The surface covered by this nanobody lay mostly toward the C-terminal end of the target, where short strands and their connecting loops mixed charged side chains with aromatic and aliphatic ones. The target was a cyanophycinase from the Microgenomates group, possibly just one domain of it. All structures and binding outcomes here were computed, and none was measured.

Target sequence: MNADIIIGESSGAMIVGEFRPTYQNNKTIVTKGLGILKDTIIEAHYTQRDNHQALRDEMKMSGVEYGIGIDNNTGIIIDTKTYPKKYDVVGSGLVELIKKS

Starting nanobody: QVQLVESGGGLVQPGRSLRLSCAASGYDFEFMRMAWYRQAPGKQRELVASIQPDGSPTYADSVKGRFTISRDNGKNTVYLQMNSLKPEDTAVYYCNVIGLEYWGQGTQVTVSS

Numbering runs sequentially along each chain, without an antibody scheme. At the start, Phe31 in the binder's CDR1 rested against the target's Tyr66, Pro84, Leu97 and Lys99, and its backbone hydrogen-bonded to target Tyr87. Gln52, Pro53 and Asp54 of CDR2 followed the target from Lys85 to Asp88. Each variant was built on and compared with the baseline, the best design up to that point.

With Y27K in CDR1, predicted affinity fell sharply. The binder's Tyr27 had lain against target Glu96, and although a lysine might have paired with that acid, the variant had no reliable docked position. The ring may have mattered more than charge, perhaps by supporting CDR1 itself.

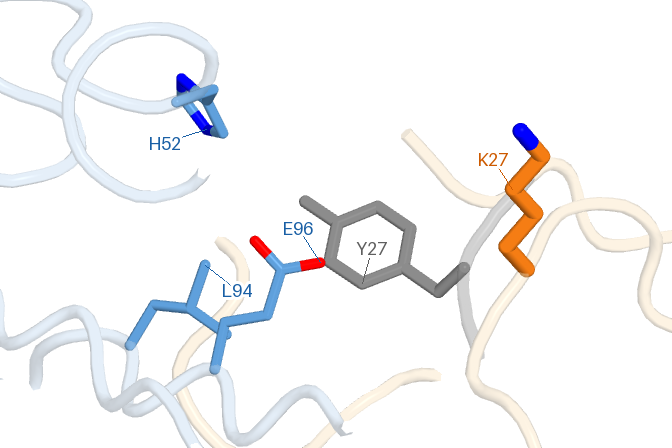
Y27K overlaid on the earlier design's pose near target His52, Leu94 and Glu96, with the old side chain gray, the new one orange and target residues blue. These views use one predicted model apiece and draw its polar contacts as dashes; the text goes by what most predictions agree on, which may be fewer bonds.

G99L in CDR3 had a strongly negative predicted effect. The binder's Gly99 had only grazed the target's Ser92, Gly93 and Leu94, and with leucine the complex could not be modelled convincingly. There may have been too little room for a branched side chain, or CDR3 may have needed glycine's backbone freedom.

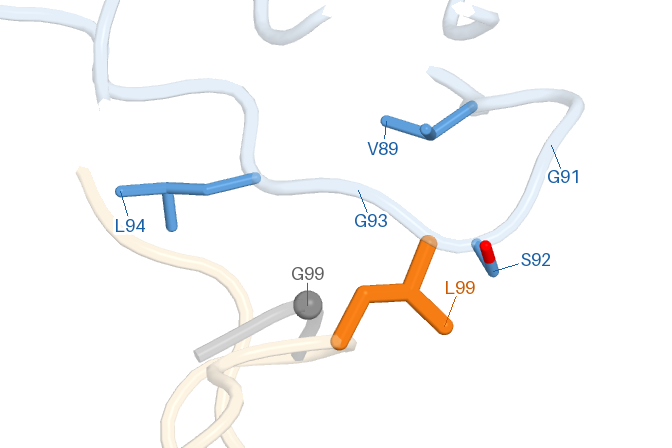
G99L overlaid on the earlier design's pose, beside target Val89 and Gly91 to Leu94.

P53Y in CDR2 was predicted to destabilize the complex severely. The binder's Pro53 had fitted against target Lys85 and Tyr87, whereas the tyrosine variant found no dependable placement. Exchanging a compact, rigid residue for a large ring plausibly disturbed both the fit and the turn.

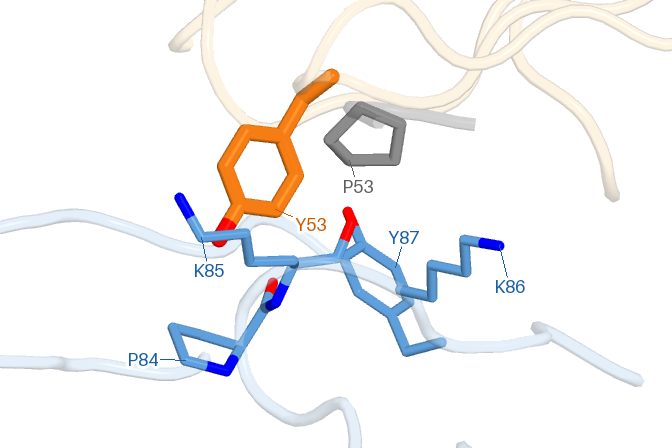
P53Y beside target Pro84 to Tyr87.

When S56K was introduced further along CDR2, the modelled interface deteriorated badly. The binder's Ser56 had merely brushed target Lys86, yet the binding mode became uncertain. Repulsion between the lysines was a possible cause, though so faint a contact could not establish it.

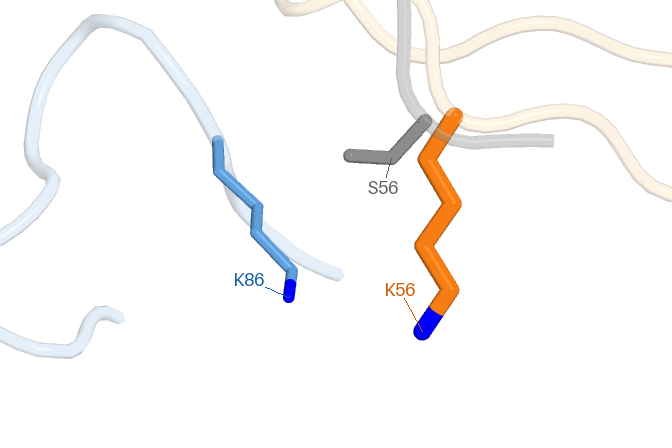
S56K near target Lys86.

R33I in CDR1 raised predicted affinity and became the baseline. The binder's Arg33 had leaned on target Tyr87 and Val89, while isoleucine kept only the Tyr87 contact. A compact hydrocarbon probably suited that aromatic ring better than a long, charged side chain that is costly to shield from water.

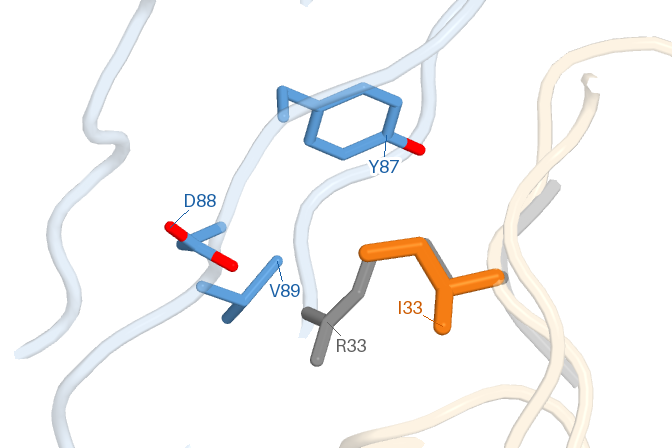
R33I beside target Tyr87, Asp88 and Val89.

F31Y in CDR1 and I98P in CDR3 were made together, and their predicted effect was positive, so both were kept. The binder's Tyr31 preserved the backbone hydrogen bond to target Tyr87 and the packing against Pro84, Leu97 and Lys99, but traded Tyr66 for Lys85. In CDR3, Pro98 gave up isoleucine's contact with target Val89 and only skimmed Gly93 and Leu94, while the binder's Val97 settled against Leu94. Proline may have reshaped the loop usefully, but this variant could not apportion the credit.

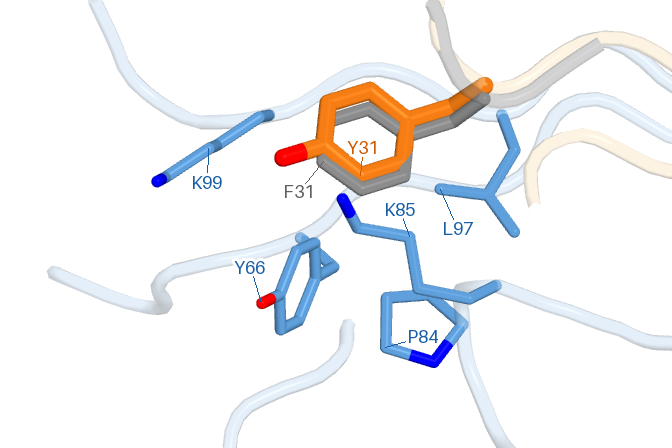
F31Y among target Tyr66, Pro84, Lys85, Leu97 and Lys99.

Combining P53Y with D54W in CDR2 lowered predicted affinity steeply. The binder's Pro53 had packed against target Lys85 and Tyr87, and Asp54 had met Lys85 through both packing and a main-chain hydrogen bond. With aromatics at both positions, no credible complex emerged. Since P53Y had already been damaging alone, little could be concluded about the tryptophan.

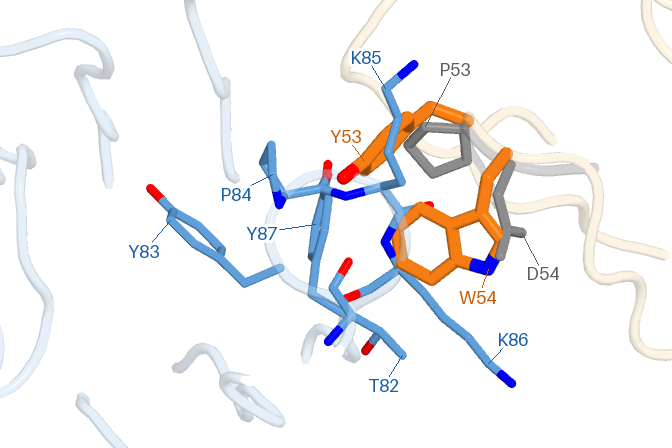
P53Y and D54W overlaid on the earlier design's pose, alongside target Thr82 to Tyr87.

For Y31I in CDR1 with D54G in CDR2, the predicted effect was heavily negative. Isoleucine removed the binder ring that had spanned target Pro84, Lys85, Leu97 and Lys99, while glycine removed the acid beside Lys85 and probably loosened the turn. The nanobody could no longer be placed with confidence, and either substitution could have been responsible.

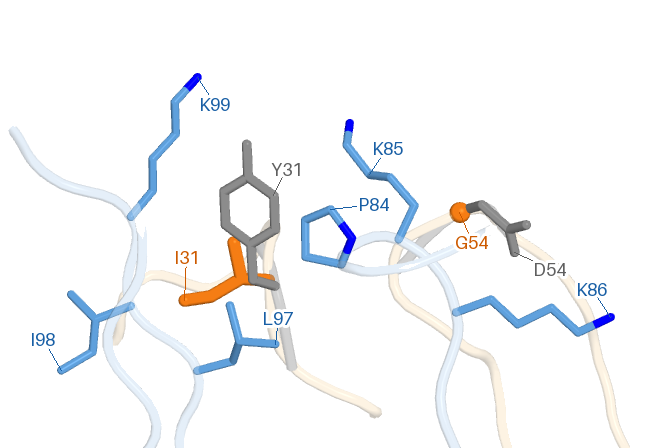
Y31I and D54G overlaid on the earlier design's pose, near target Pro84 to Lys86 and Leu97 to Lys99.

P53G made the modelled interface deteriorate. The binder's Gly53 formed a main-chain hydrogen bond with target Lys85, and its neighbour Asp54 gained contact with Lys86, but proline's packing against Lys85 and Tyr87 was gone. The new interactions apparently did not repay the lost surface and rigidity.

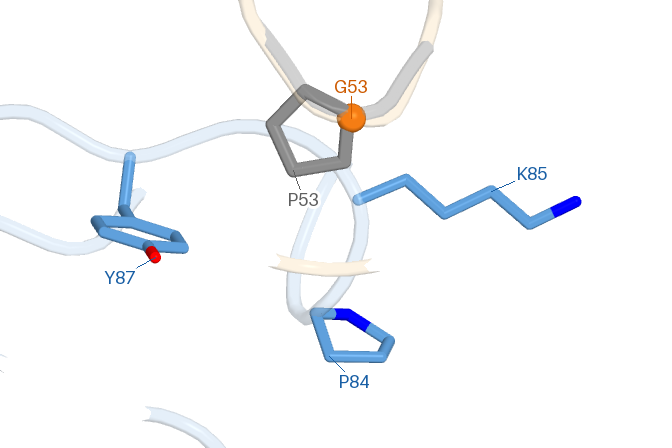
P53G beside target Pro84, Lys85 and Tyr87.

Predicted affinity also fell with G99M in CDR3. Where the binder's glycine had hardly reached the target, methionine pressed against Ser92 and Gly93, so added contact alone was no benefit. Its flexible, unbranched chain may have been easier to accommodate than the earlier leucine, but the site still seemed to prefer glycine.

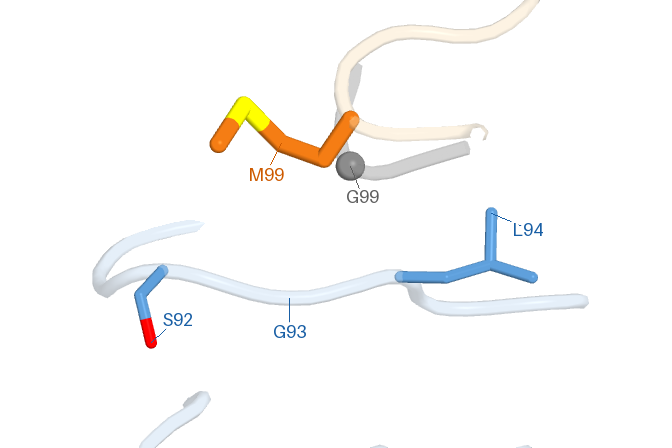
G99M against target Ser92, Gly93 and Leu94.

The CDR2 substitution P53Q was predicted to destabilize the complex greatly. The proline's fit against target Lys85 and Tyr87 gave way to an uncertain binding mode. Together with the tyrosine and glycine results, this suggested that losing proline was costly in itself and that a longer side chain compounded the loss.

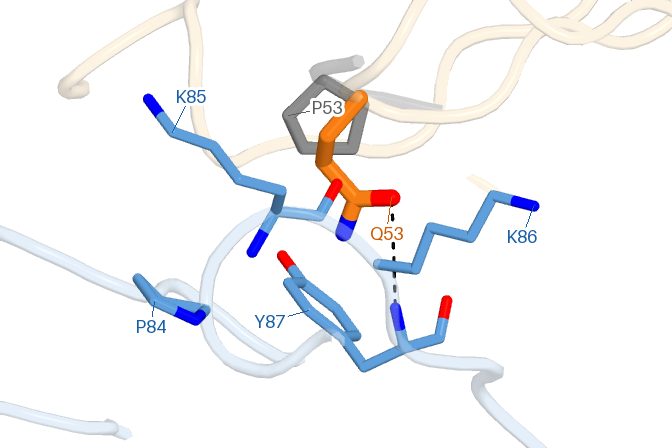
P53Q beside target Pro84 to Tyr87.

With I33W in CDR1 and G99S in CDR3, the modelled interface deteriorated drastically. In the baseline, the binder's Ile33 packed against target Tyr87 and also hydrogen-bonded to it through the backbone, while Gly99 lightly touched Ser92 to Leu94. The variant had no trustworthy docked arrangement. Tryptophan may have crowded Tyr87 and serine may have constrained CDR3, but their effects could not be separated.

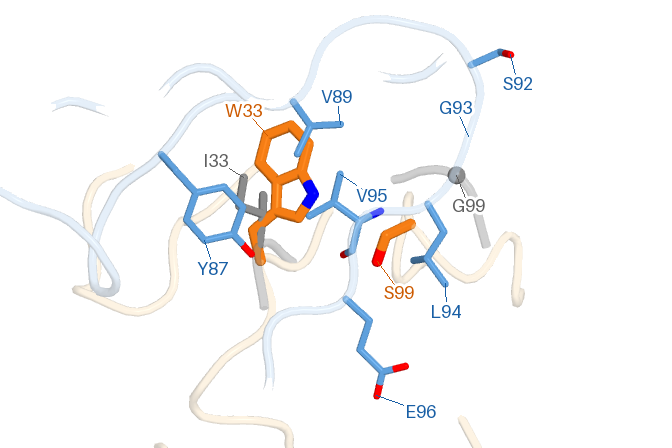
G99S and I33W overlaid on the earlier design's pose, near target Tyr87, Val89 and Ser92 to Glu96.

Y27F in CDR1 was predicted to stabilize the complex and was carried forward. By then the binder's Tyr27 only grazed target His52 and Glu96, and phenylalanine grazed Glu96 alone. The more telling changes were nearby: the binder's Asp28 gained a hydrogen bond to the backbone of target Lys99, and Tyr31 gained one to the same residue while leaving Lys85. Dropping the hydroxyl while keeping the ring may have let CDR1 seat better.

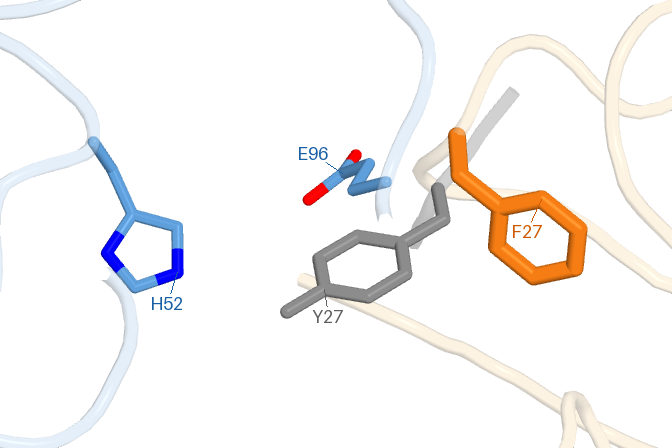
Y27F near target His52 and Glu96.

The predicted effect of M32L, also in CDR1, was negative. The binder's Met32 had reached target Glu96 and Leu97, but leucine reached only Glu96. The binder's Tyr31 returned to target Lys85, and the hydrogen bonds from Asp28 and Tyr31 to target Lys99 disappeared. The shorter, branched side chain seemed to undo the loop's new seating.

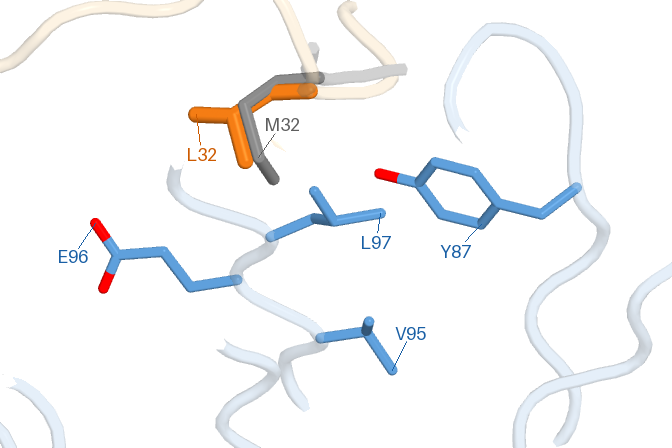
M32L beside target Tyr87 and Val95 to Leu97.

I33Q lowered predicted affinity. The binder's Gln33 kept isoleucine's packing and backbone hydrogen bond with target Tyr87, and even added a hydrogen bond to that residue's backbone. The contacts did not explain the decline, although, as with the original arginine, burying a polar group may have cost more than it returned.

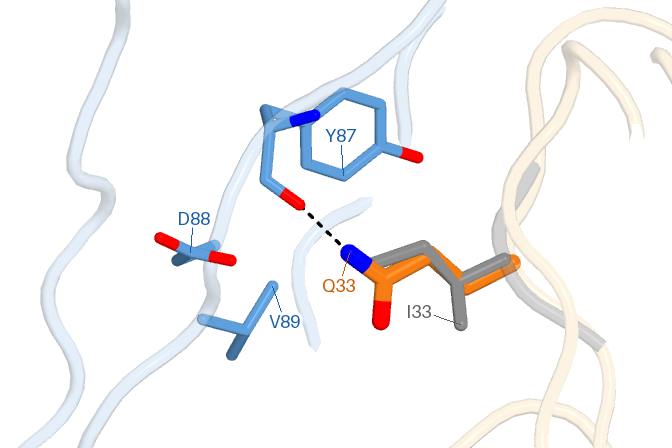
I33Q beside target Tyr87, Asp88 and Val89.

Y31F left predicted affinity essentially unchanged, and the baseline retained tyrosine. The binder's Phe31 lost the hydrogen bond to target Lys99 but kept the packing against Tyr66, Pro84, Leu97 and Lys99, along with the backbone bond to Tyr87. The ring thus appeared to matter more than its hydroxyl. This hinted that I98P had driven the earlier paired gain, though the background had since changed.

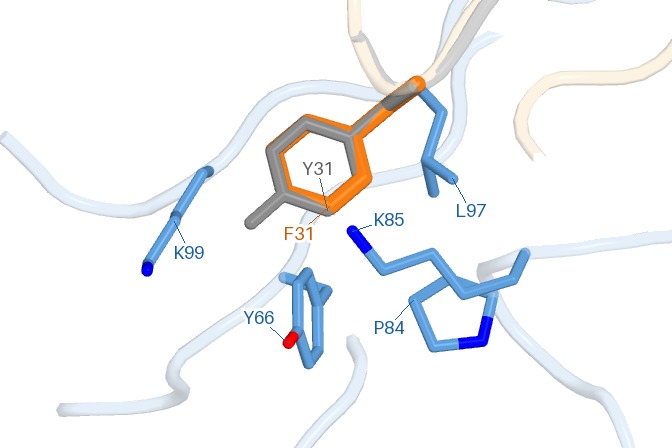
Y31F among target Tyr66, Pro84, Lys85, Leu97 and Lys99.

The best design overall carried Y27F, F31Y, R33I and I98P. It was predicted to bind far better than the starting nanobody, with a confidently modelled interface.

Final nanobody: QVQLVESGGGLVQPGRSLRLSCAASGFDFEYMIMAWYRQAPGKQRELVASIQPDGSPTYADSVKGRFTISRDNGKNTVYLQMNSLKPEDTAVYYCNVPGLEYWGQGTQVTVSS

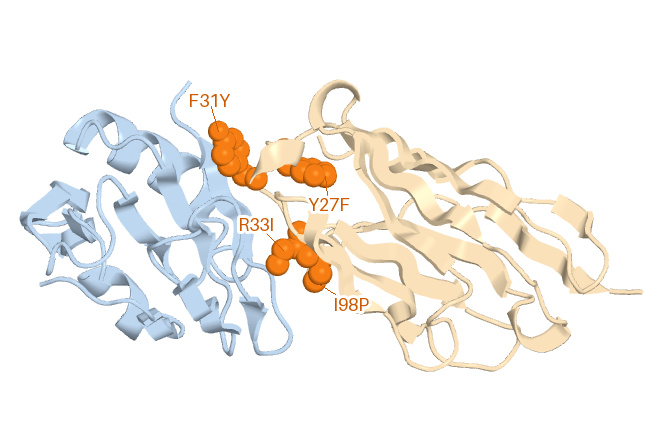
The final complex, with the target pale blue, the binder pale orange and the side chains that differ from the start as orange spheres.

Taken together, the predictions favored a binder that gripped the target's Pro84 to Tyr87 loop and the strand from Glu96 to Lys99. In CDR1 they favored phenylalanine at 27, an aromatic ring at 31 against target Tyr66, Pro84, Leu97 and Lys99, methionine at 32 reaching target Leu97, and a compact hydrophobe such as isoleucine at 33 against Tyr87. In CDR2, proline at 53 was preferred to every replacement tried, flanked by Gln52 and Asp54, which hydrogen-bonded to the backbone of target Tyr87 and Lys85, respectively. In CDR3, the best model kept Pro98 and Gly99, with Val97 and Leu100 covering target Leu94.

The predictions disfavored lysine at binder positions 27 and 56, leucine at 32, long polar side chains at 33 and bulky ones at 99. On this surface, an extra contact or hydrogen bond appeared to count for less than preserving the shape and close fit of the loops.